Minibinder variants against a bacterial plasmid stabilization system protein

A strand leucine stands out in this site on a bacterial plasmid stabilization system protein, because it offers a binder both backbone hydrogen bonds and a hydrophobic side chain. Beside its strand lies a helical surface that mixes nonpolar, polar and charged residues.

Target sequence: MKIVLSNRAIDALTNSPPSTQRAFEKQLRFLAHNLHHPSLRAKKYRETEELWQARVNRNWRFYFKIVGDAYIITDVIAHPK

Starting binder, 69 residues: QIYPRYTFEVERENGIVRVRVFDEDGNLVAEEEEPESSSLIILRDSNGEPFAVFFPETGMTAVGTRDDQ

All structures and outcomes here are model predictions, and experiments might show something different.

That leucine is target Leu5. In the starting design, binder Val63 and Thr65 pair with its backbone, while binder Val53 and Ala62 rest against it. On the helical side, binder Leu40 and Phe55 meet target Leu13, and binder loops make polar contacts with target Gln21, Arg22 and Glu25. Every mutation is in the binder, and each mutant is built on and compared with the current lead, the best design up to that point.

1. Predicted binding by the p.Ile42Thr mutant far surpasses that of the starting design. Ile42, on the binder's fourth strand, lies against target Thr14. Threonine keeps the branched shape and adds a hydroxyl, forming a hydrogen bond to Thr14, and binder Leu40 also comes into contact with that residue. Giving the target's threonine a polar partner probably explains the gain. This mutant becomes the current lead.

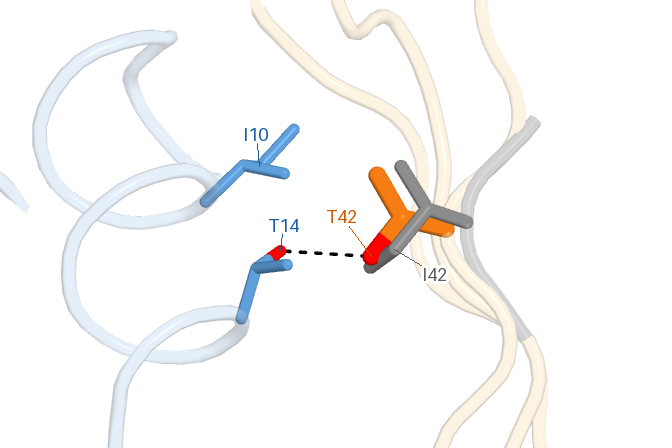
Close-up of p.Ile42Thr, with the old side chain in gray, the new one in orange, and target Ile10 and Thr14 in blue. These views use one predicted model apiece and draw its polar contacts as dashes; the description keeps to bonds found in a majority of the models.

2. If p.Ser37Asp/p.Pro50Met were made, binding would probably be compromised. Both positions are in binder loops. Ser37 has a backbone hydrogen bond to target Arg22, whereas aspartate hardly reaches the arginine despite its complementary charge. Met50 keeps the proline's contact with target Ile10 and extends to Asp11. The lost bond or the loss of proline's rigidity could be responsible, and neither mutation is kept.

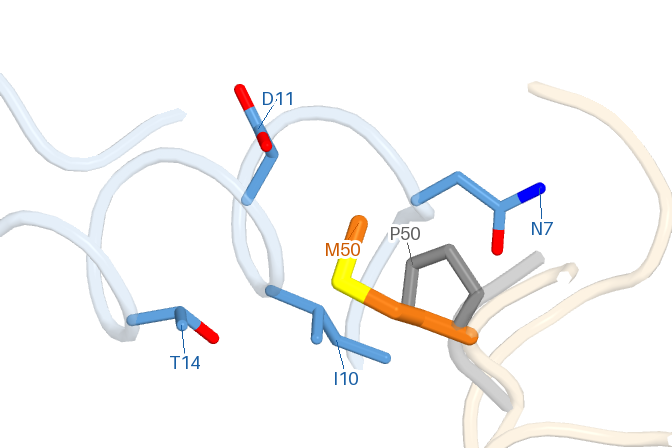
The p.Pro50Met mutation beside target Asn7, Ile10, Asp11 and Thr14.

3. Swapped into the current lead, p.Leu40Ile impairs predicted binding. From its binder loop, Leu40 touches target Leu13, Thr14 and Gln21; isoleucine retains Leu13 and Gln21 but loses Thr14. The two side chains are alike in size and hydrophobicity, which suggests that shape matters here and that branching nearer the backbone fits less well. Leucine stays.

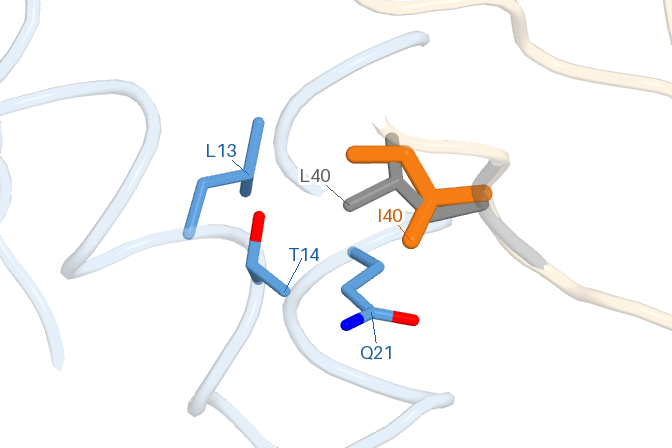
The p.Leu40Ile mutation with target Leu13, Thr14 and Gln21.

4. As for p.Phe51Trp/p.Gly64Leu, this mutant is predicted to bind far more loosely. Position 51, on the binder's fifth strand, only grazes target Ile10 with either ring. Loop residue Gly64 has little contact, but leucine there presses against target Leu5, Ser6, Asn7 and Ile10, while binder Tyr3 loses target Val4. A branched side chain may crowd the strand pairing, or tryptophan may disturb the binder's own fold. The two effects cannot be separated, and both mutations are dropped.

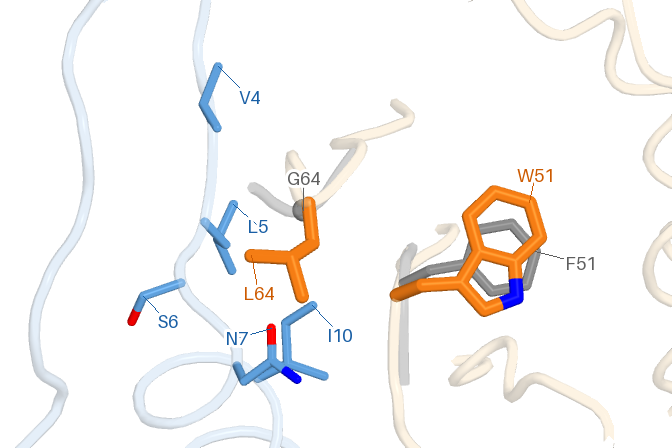
The p.Phe51Trp/p.Gly64Leu mutations with target Val4, Leu5, Ser6, Asn7 and Ile10.

5. Modelled binding by the p.Gln1Met/p.Ala52Val mutant resembles that of the current lead. The binder's first residue trades a glancing contact with target Val67 for an equally faint one with Ile72. On the fifth strand, Ala52 brushes target Ile10, and valine finds no consistent partner. A hydrogen bond appears between binder Glu49 and target Asn7 without evident benefit. Both mutated positions seem peripheral, and the lead is unchanged.

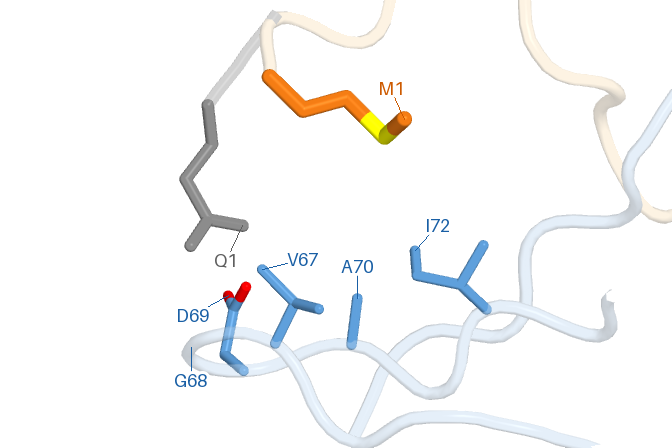
The p.Gln1Met mutation near target Val67, Asp69, Ala70 and Ile72.

6. If p.Gly64Lys were made, binding would probably be improved. Where glycine only skims target Val4, Leu5 and Ile10, lysine lies along Asn7 and Ile10 and hydrogen-bonds to Asn7. Elsewhere, binder Ile2 gains target Ile72, and binder Leu40 loses target Thr14. A flexible, unbranched chain with a polar tip plausibly suits this mixed surface better than leucine does, although leucine was never tested alone. This mutant becomes the current lead.

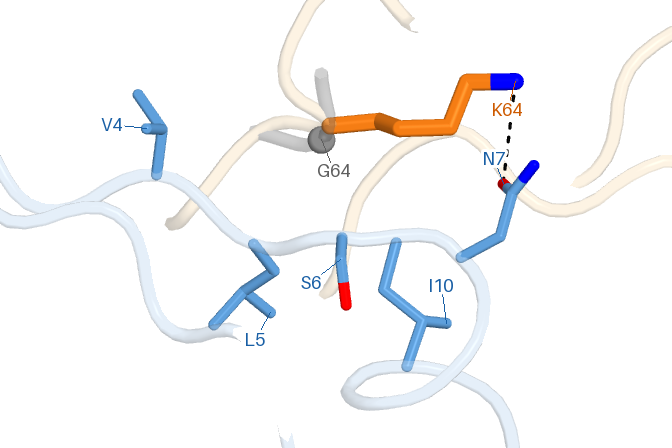
The p.Gly64Lys mutation alongside target Val4, Leu5, Ser6, Asn7 and Ile10.

7. Introduced into the current lead, p.Glu57Ser leaves predicted binding about the same. Binder loop residue Glu57 forms a salt bridge with target Arg22 in the starting design, but scarcely meets it in this lead. Serine sits at the edge of target Glu25, and neighbouring binder Thr58 picks up target Arg29. There seems to be little to lose by shortening this side chain. The lead keeps Glu57.

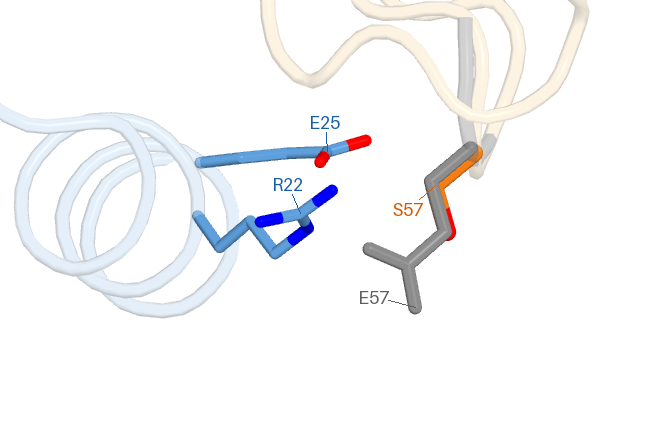
The p.Glu57Ser mutation with target Arg22 and Glu25.

8. With p.Pro4Ala/p.Thr65Val, the binder is expected to hold the target more tightly. Loop position 4 has no lasting target contact as either residue. At loop position 65, valine preserves the backbone hydrogen bond with target Leu5 and widens the packing from Val4 to include Leu5 and Ile72. Binder Lys64 loses its hydrogen bond to target Asn7. A methyl in place of a hydroxyl should suit this nonpolar patch, but removing the proline may also contribute. Both mutations pass into the current lead.

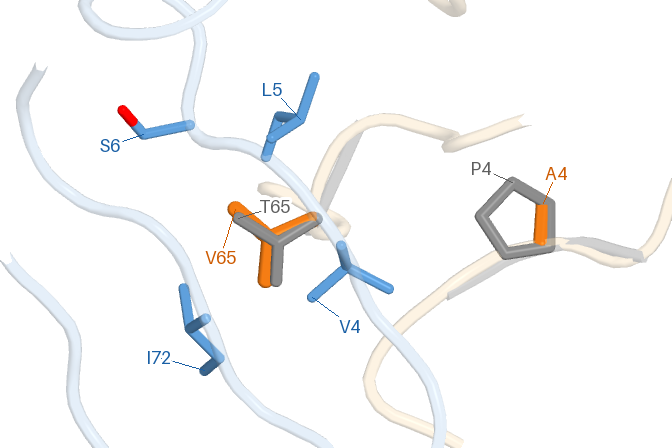
The p.Pro4Ala/p.Thr65Val mutations with target Val4, Leu5, Ser6 and Ile72.

9. Computed binding by the p.Ser39Gln/p.Phe55Ala mutant trails far behind that of the current lead. Binder loop residue Ser39 nestles against target Pro18 and Arg22 and hydrogen-bonds to Gln21. Phe55, on the fifth strand, covers target Leu13 and Glu25. The mutant cannot be placed reliably on the target, so its contacts are unknown. Glutamine may be too long for the serine's niche, and alanine may leave a hollow where the ring was. Neither is carried forward.

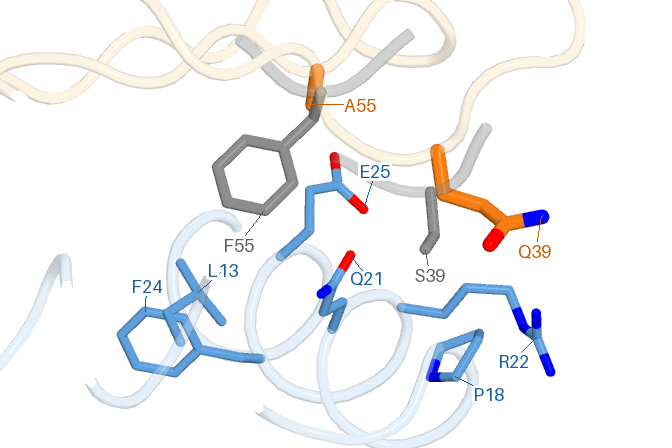
The p.Ser39Gln/p.Phe55Ala mutations with target Leu13, Pro18, Gln21, Arg22, Phe24 and Glu25.

10. If p.Ile2Phe were made, binding would probably be little affected. Ile2, in the binder's N-terminal loop, contacts target Val67 and Ile72. Phenylalanine keeps these and adds Val4 and Ala70, but binder Val65 loses its contact with target Ile72. The two binder residues may be competing for the same hydrophobic patch, leaving no net gain. Ile2 is retained.

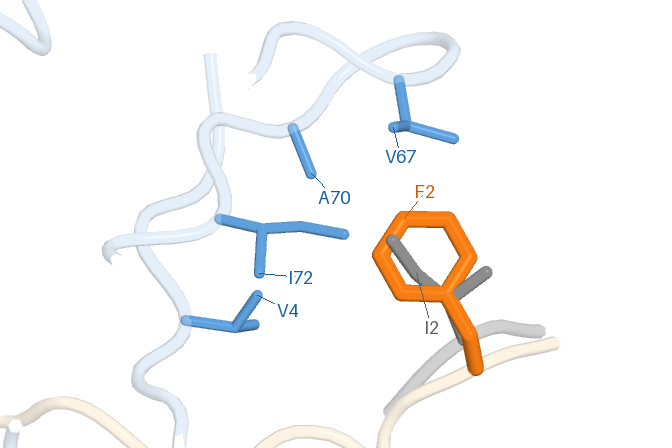
The p.Ile2Phe mutation beside target Val4, Val67, Ala70 and Ile72.

11. Swapped into the current lead, p.Val63Phe severely impairs predicted binding. This position on the binder's sixth strand makes a backbone hydrogen bond with target Leu5 with either side chain. The visible loss is elsewhere, as binder Ile2 leaves target Val67 and Ile72. The large ring may displace the binder's N-terminal segment, though that may not account for the whole penalty. Valine stays.

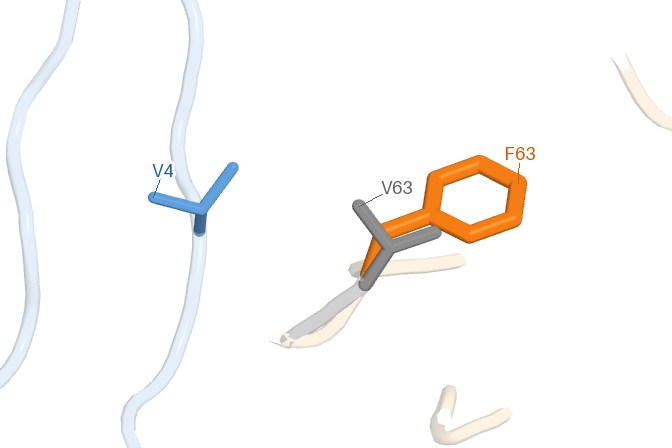
The p.Val63Phe mutation next to target Val4.

12. As for p.Phe55Leu, the mutant is predicted to bind far more loosely. Phe55 lies against target Leu13 and Glu25, and with leucine no dependable model of the complex emerges. Because this mutation stands alone, it suggests that hydrophobicity is not enough and that the ring's size or flat face is needed. Losing the ring could also explain mutant 9, which leaves the effect of p.Ser39Gln unresolved. The lead keeps Phe55.

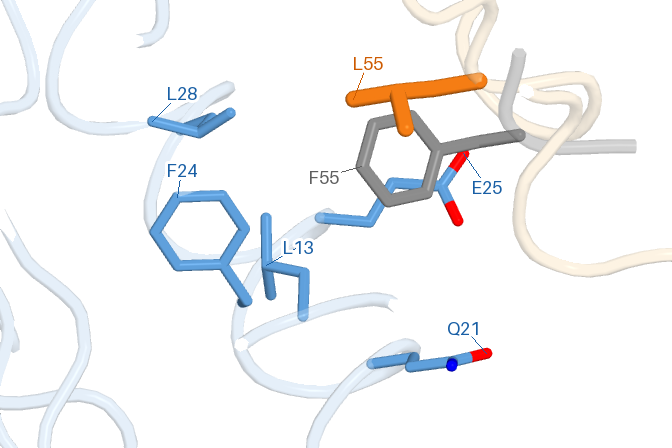
The p.Phe55Leu mutation with target Leu13, Gln21, Phe24, Glu25 and Leu28.

13. Predicted binding by the p.Phe51Met mutant resembles that of the current lead. Phe51 has only marginal contact with target Ile10, and methionine makes none that persists. Although it shares a strand with Phe55, this ring appears to contribute little to the interface. Tolerance of a slimmer residue does not settle whether the larger tryptophan was harmful in mutant 4. The lead is unchanged.

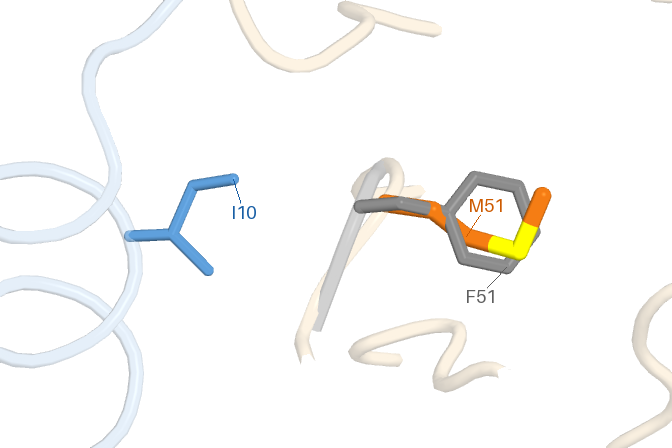
The p.Phe51Met mutation near target Ile10.

14. If p.Val65Tyr were made, binding would probably stay much as it is. Tyrosine maintains the backbone hydrogen bond with target Leu5 and still covers Val4 and Ile72. It gives up valine's packing against Leu5, and binder Ile2 loses target Val67. The position evidently has room for a ring, whose broad surface may offset those losses. Val65 remains.

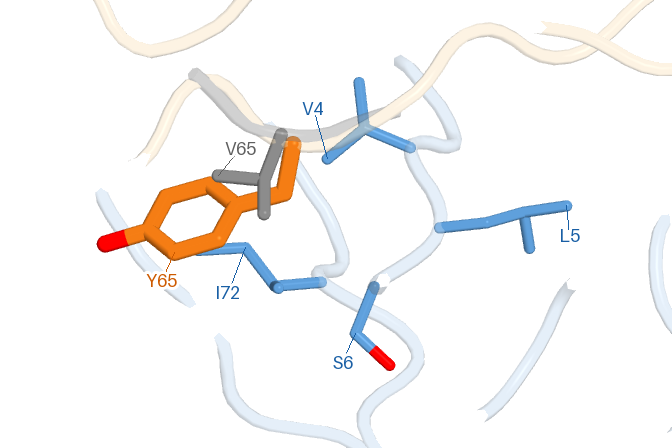
The p.Val65Tyr mutation with target Val4, Leu5, Ser6 and Ile72.

15. Placed in the current lead, p.Leu40Lys sharply weakens predicted binding. Leu40 sits against target Leu13 and Gln21, whereas the lysine mutant has no trustworthy bound arrangement from which to read contacts. Burying a charge beside the target's leucine would probably be costly. Together with the milder setback from isoleucine, this points to a need for both nonpolar character and a particular shape. Leucine is kept.

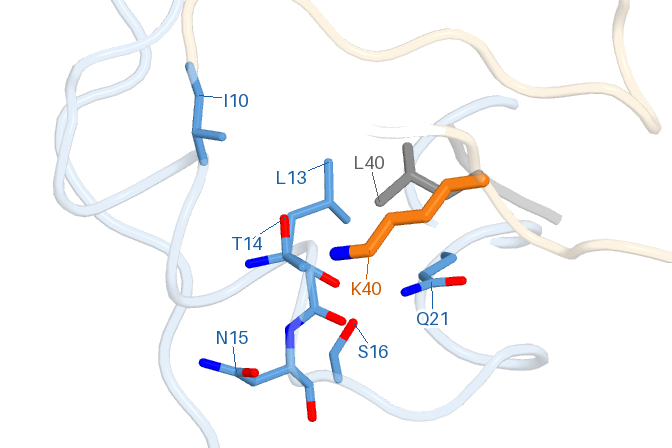
The p.Leu40Lys mutant laid onto the earlier design's pose, with target Ile10, Leu13, Thr14 and Gln21.

16. With p.Met60Phe, the binder is expected to bind about as well as the current lead. Met60, on the sixth strand, rests on target Glu25 and Leu28, and phenylalanine additionally reaches Ile3 and Arg29. Either hydrophobic side chain seems able to cover this part of the helix. The contacts do not explain why the wider reach brings no gain, and Met60 stays.

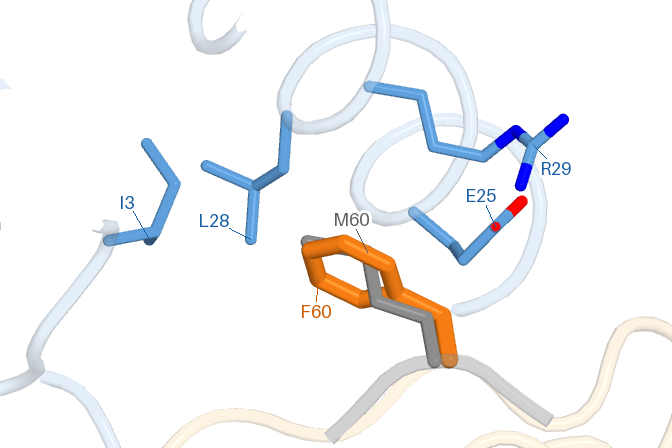
The p.Met60Phe mutation among target Ile3, Glu25, Leu28 and Arg29.

17. Modelled binding by the p.Glu57Ala mutant is close to that of the current lead. In this lead, Glu57 forms a salt bridge with target Arg22 but also lies near the like-charged target Glu25. Alanine removes both interactions and only brushes Glu25, to which binder Thr58 gains a backbone hydrogen bond. Attraction and repulsion may roughly cancel, and the serine result likewise suggests that the glutamate is dispensable. The mutation is not adopted.

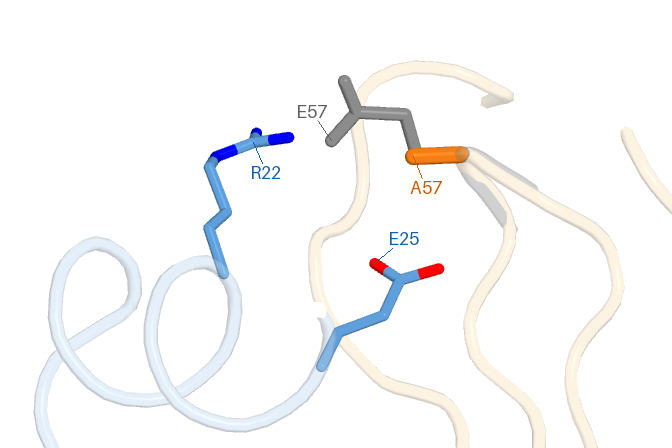
The p.Glu57Ala mutation with target Arg22 and Glu25.

18. If p.Tyr3Asp were made, binding would probably suffer. Tyr3, in the binder's N-terminal loop, lies across target Lys2 and Val4. Aspartate makes only slight contact with Lys2, and binder Ile2 loses target Ile72. Although its charge complements the lysine, the short side chain forms no salt bridge and apparently cannot replace the ring's packing. Tyr3 is retained.

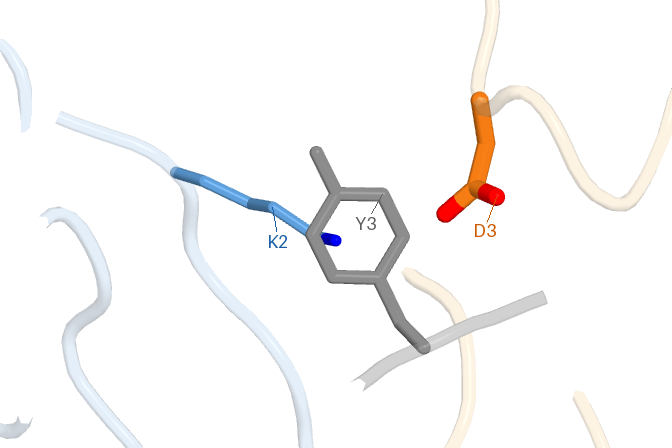
The p.Tyr3Asp mutation near target Lys2, with the old binder laid onto the new pose.

The best design overall is mutant 8, which carries p.Pro4Ala/p.Ile42Thr/p.Gly64Lys/p.Thr65Val. It is predicted to bind far better than the starting design, and its interface is modelled with confidence.

Final binder: QIYARYTFEVERENGIVRVRVFDEDGNLVAEEEEPESSSLITLRDSNGEPFAVFFPETGMTAVKVRDDQ

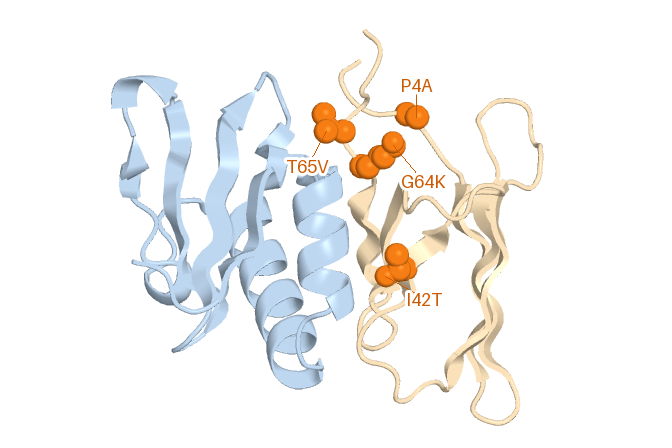
The whole final complex, with the target in pale blue, the binder in pale orange and the side chains that differ from the start as orange spheres.

On the target's helical surface, the predictions favor leucine at binder position 40 and phenylalanine at 55, both against target Leu13, with threonine at 42 to hydrogen-bond to target Thr14. Binder Ser37, Ser39 and Pro50 are reasonable to preserve, though none was changed alone. Binder position 60 accepts either methionine or phenylalanine over target Leu28.

Along the target's strand, they favor backbone pairing with Leu5 through binder positions 63 and 65, with a compact valine at 63, a flexible lysine at 64, and valine or tyrosine at 65. The patch around target Val4 and Ile72 is also served by a hydrophobic residue at binder position 2 and tyrosine at 3.

The predictions argue against shrinking binder Phe55, putting lysine or isoleucine at 40, placing a bulky ring at 63, or trading Tyr3 for a short acid. They give little weight to the salt bridge from binder Glu57, and extra contacts from larger residues at binder positions 2 and 60 bring no predicted advantage.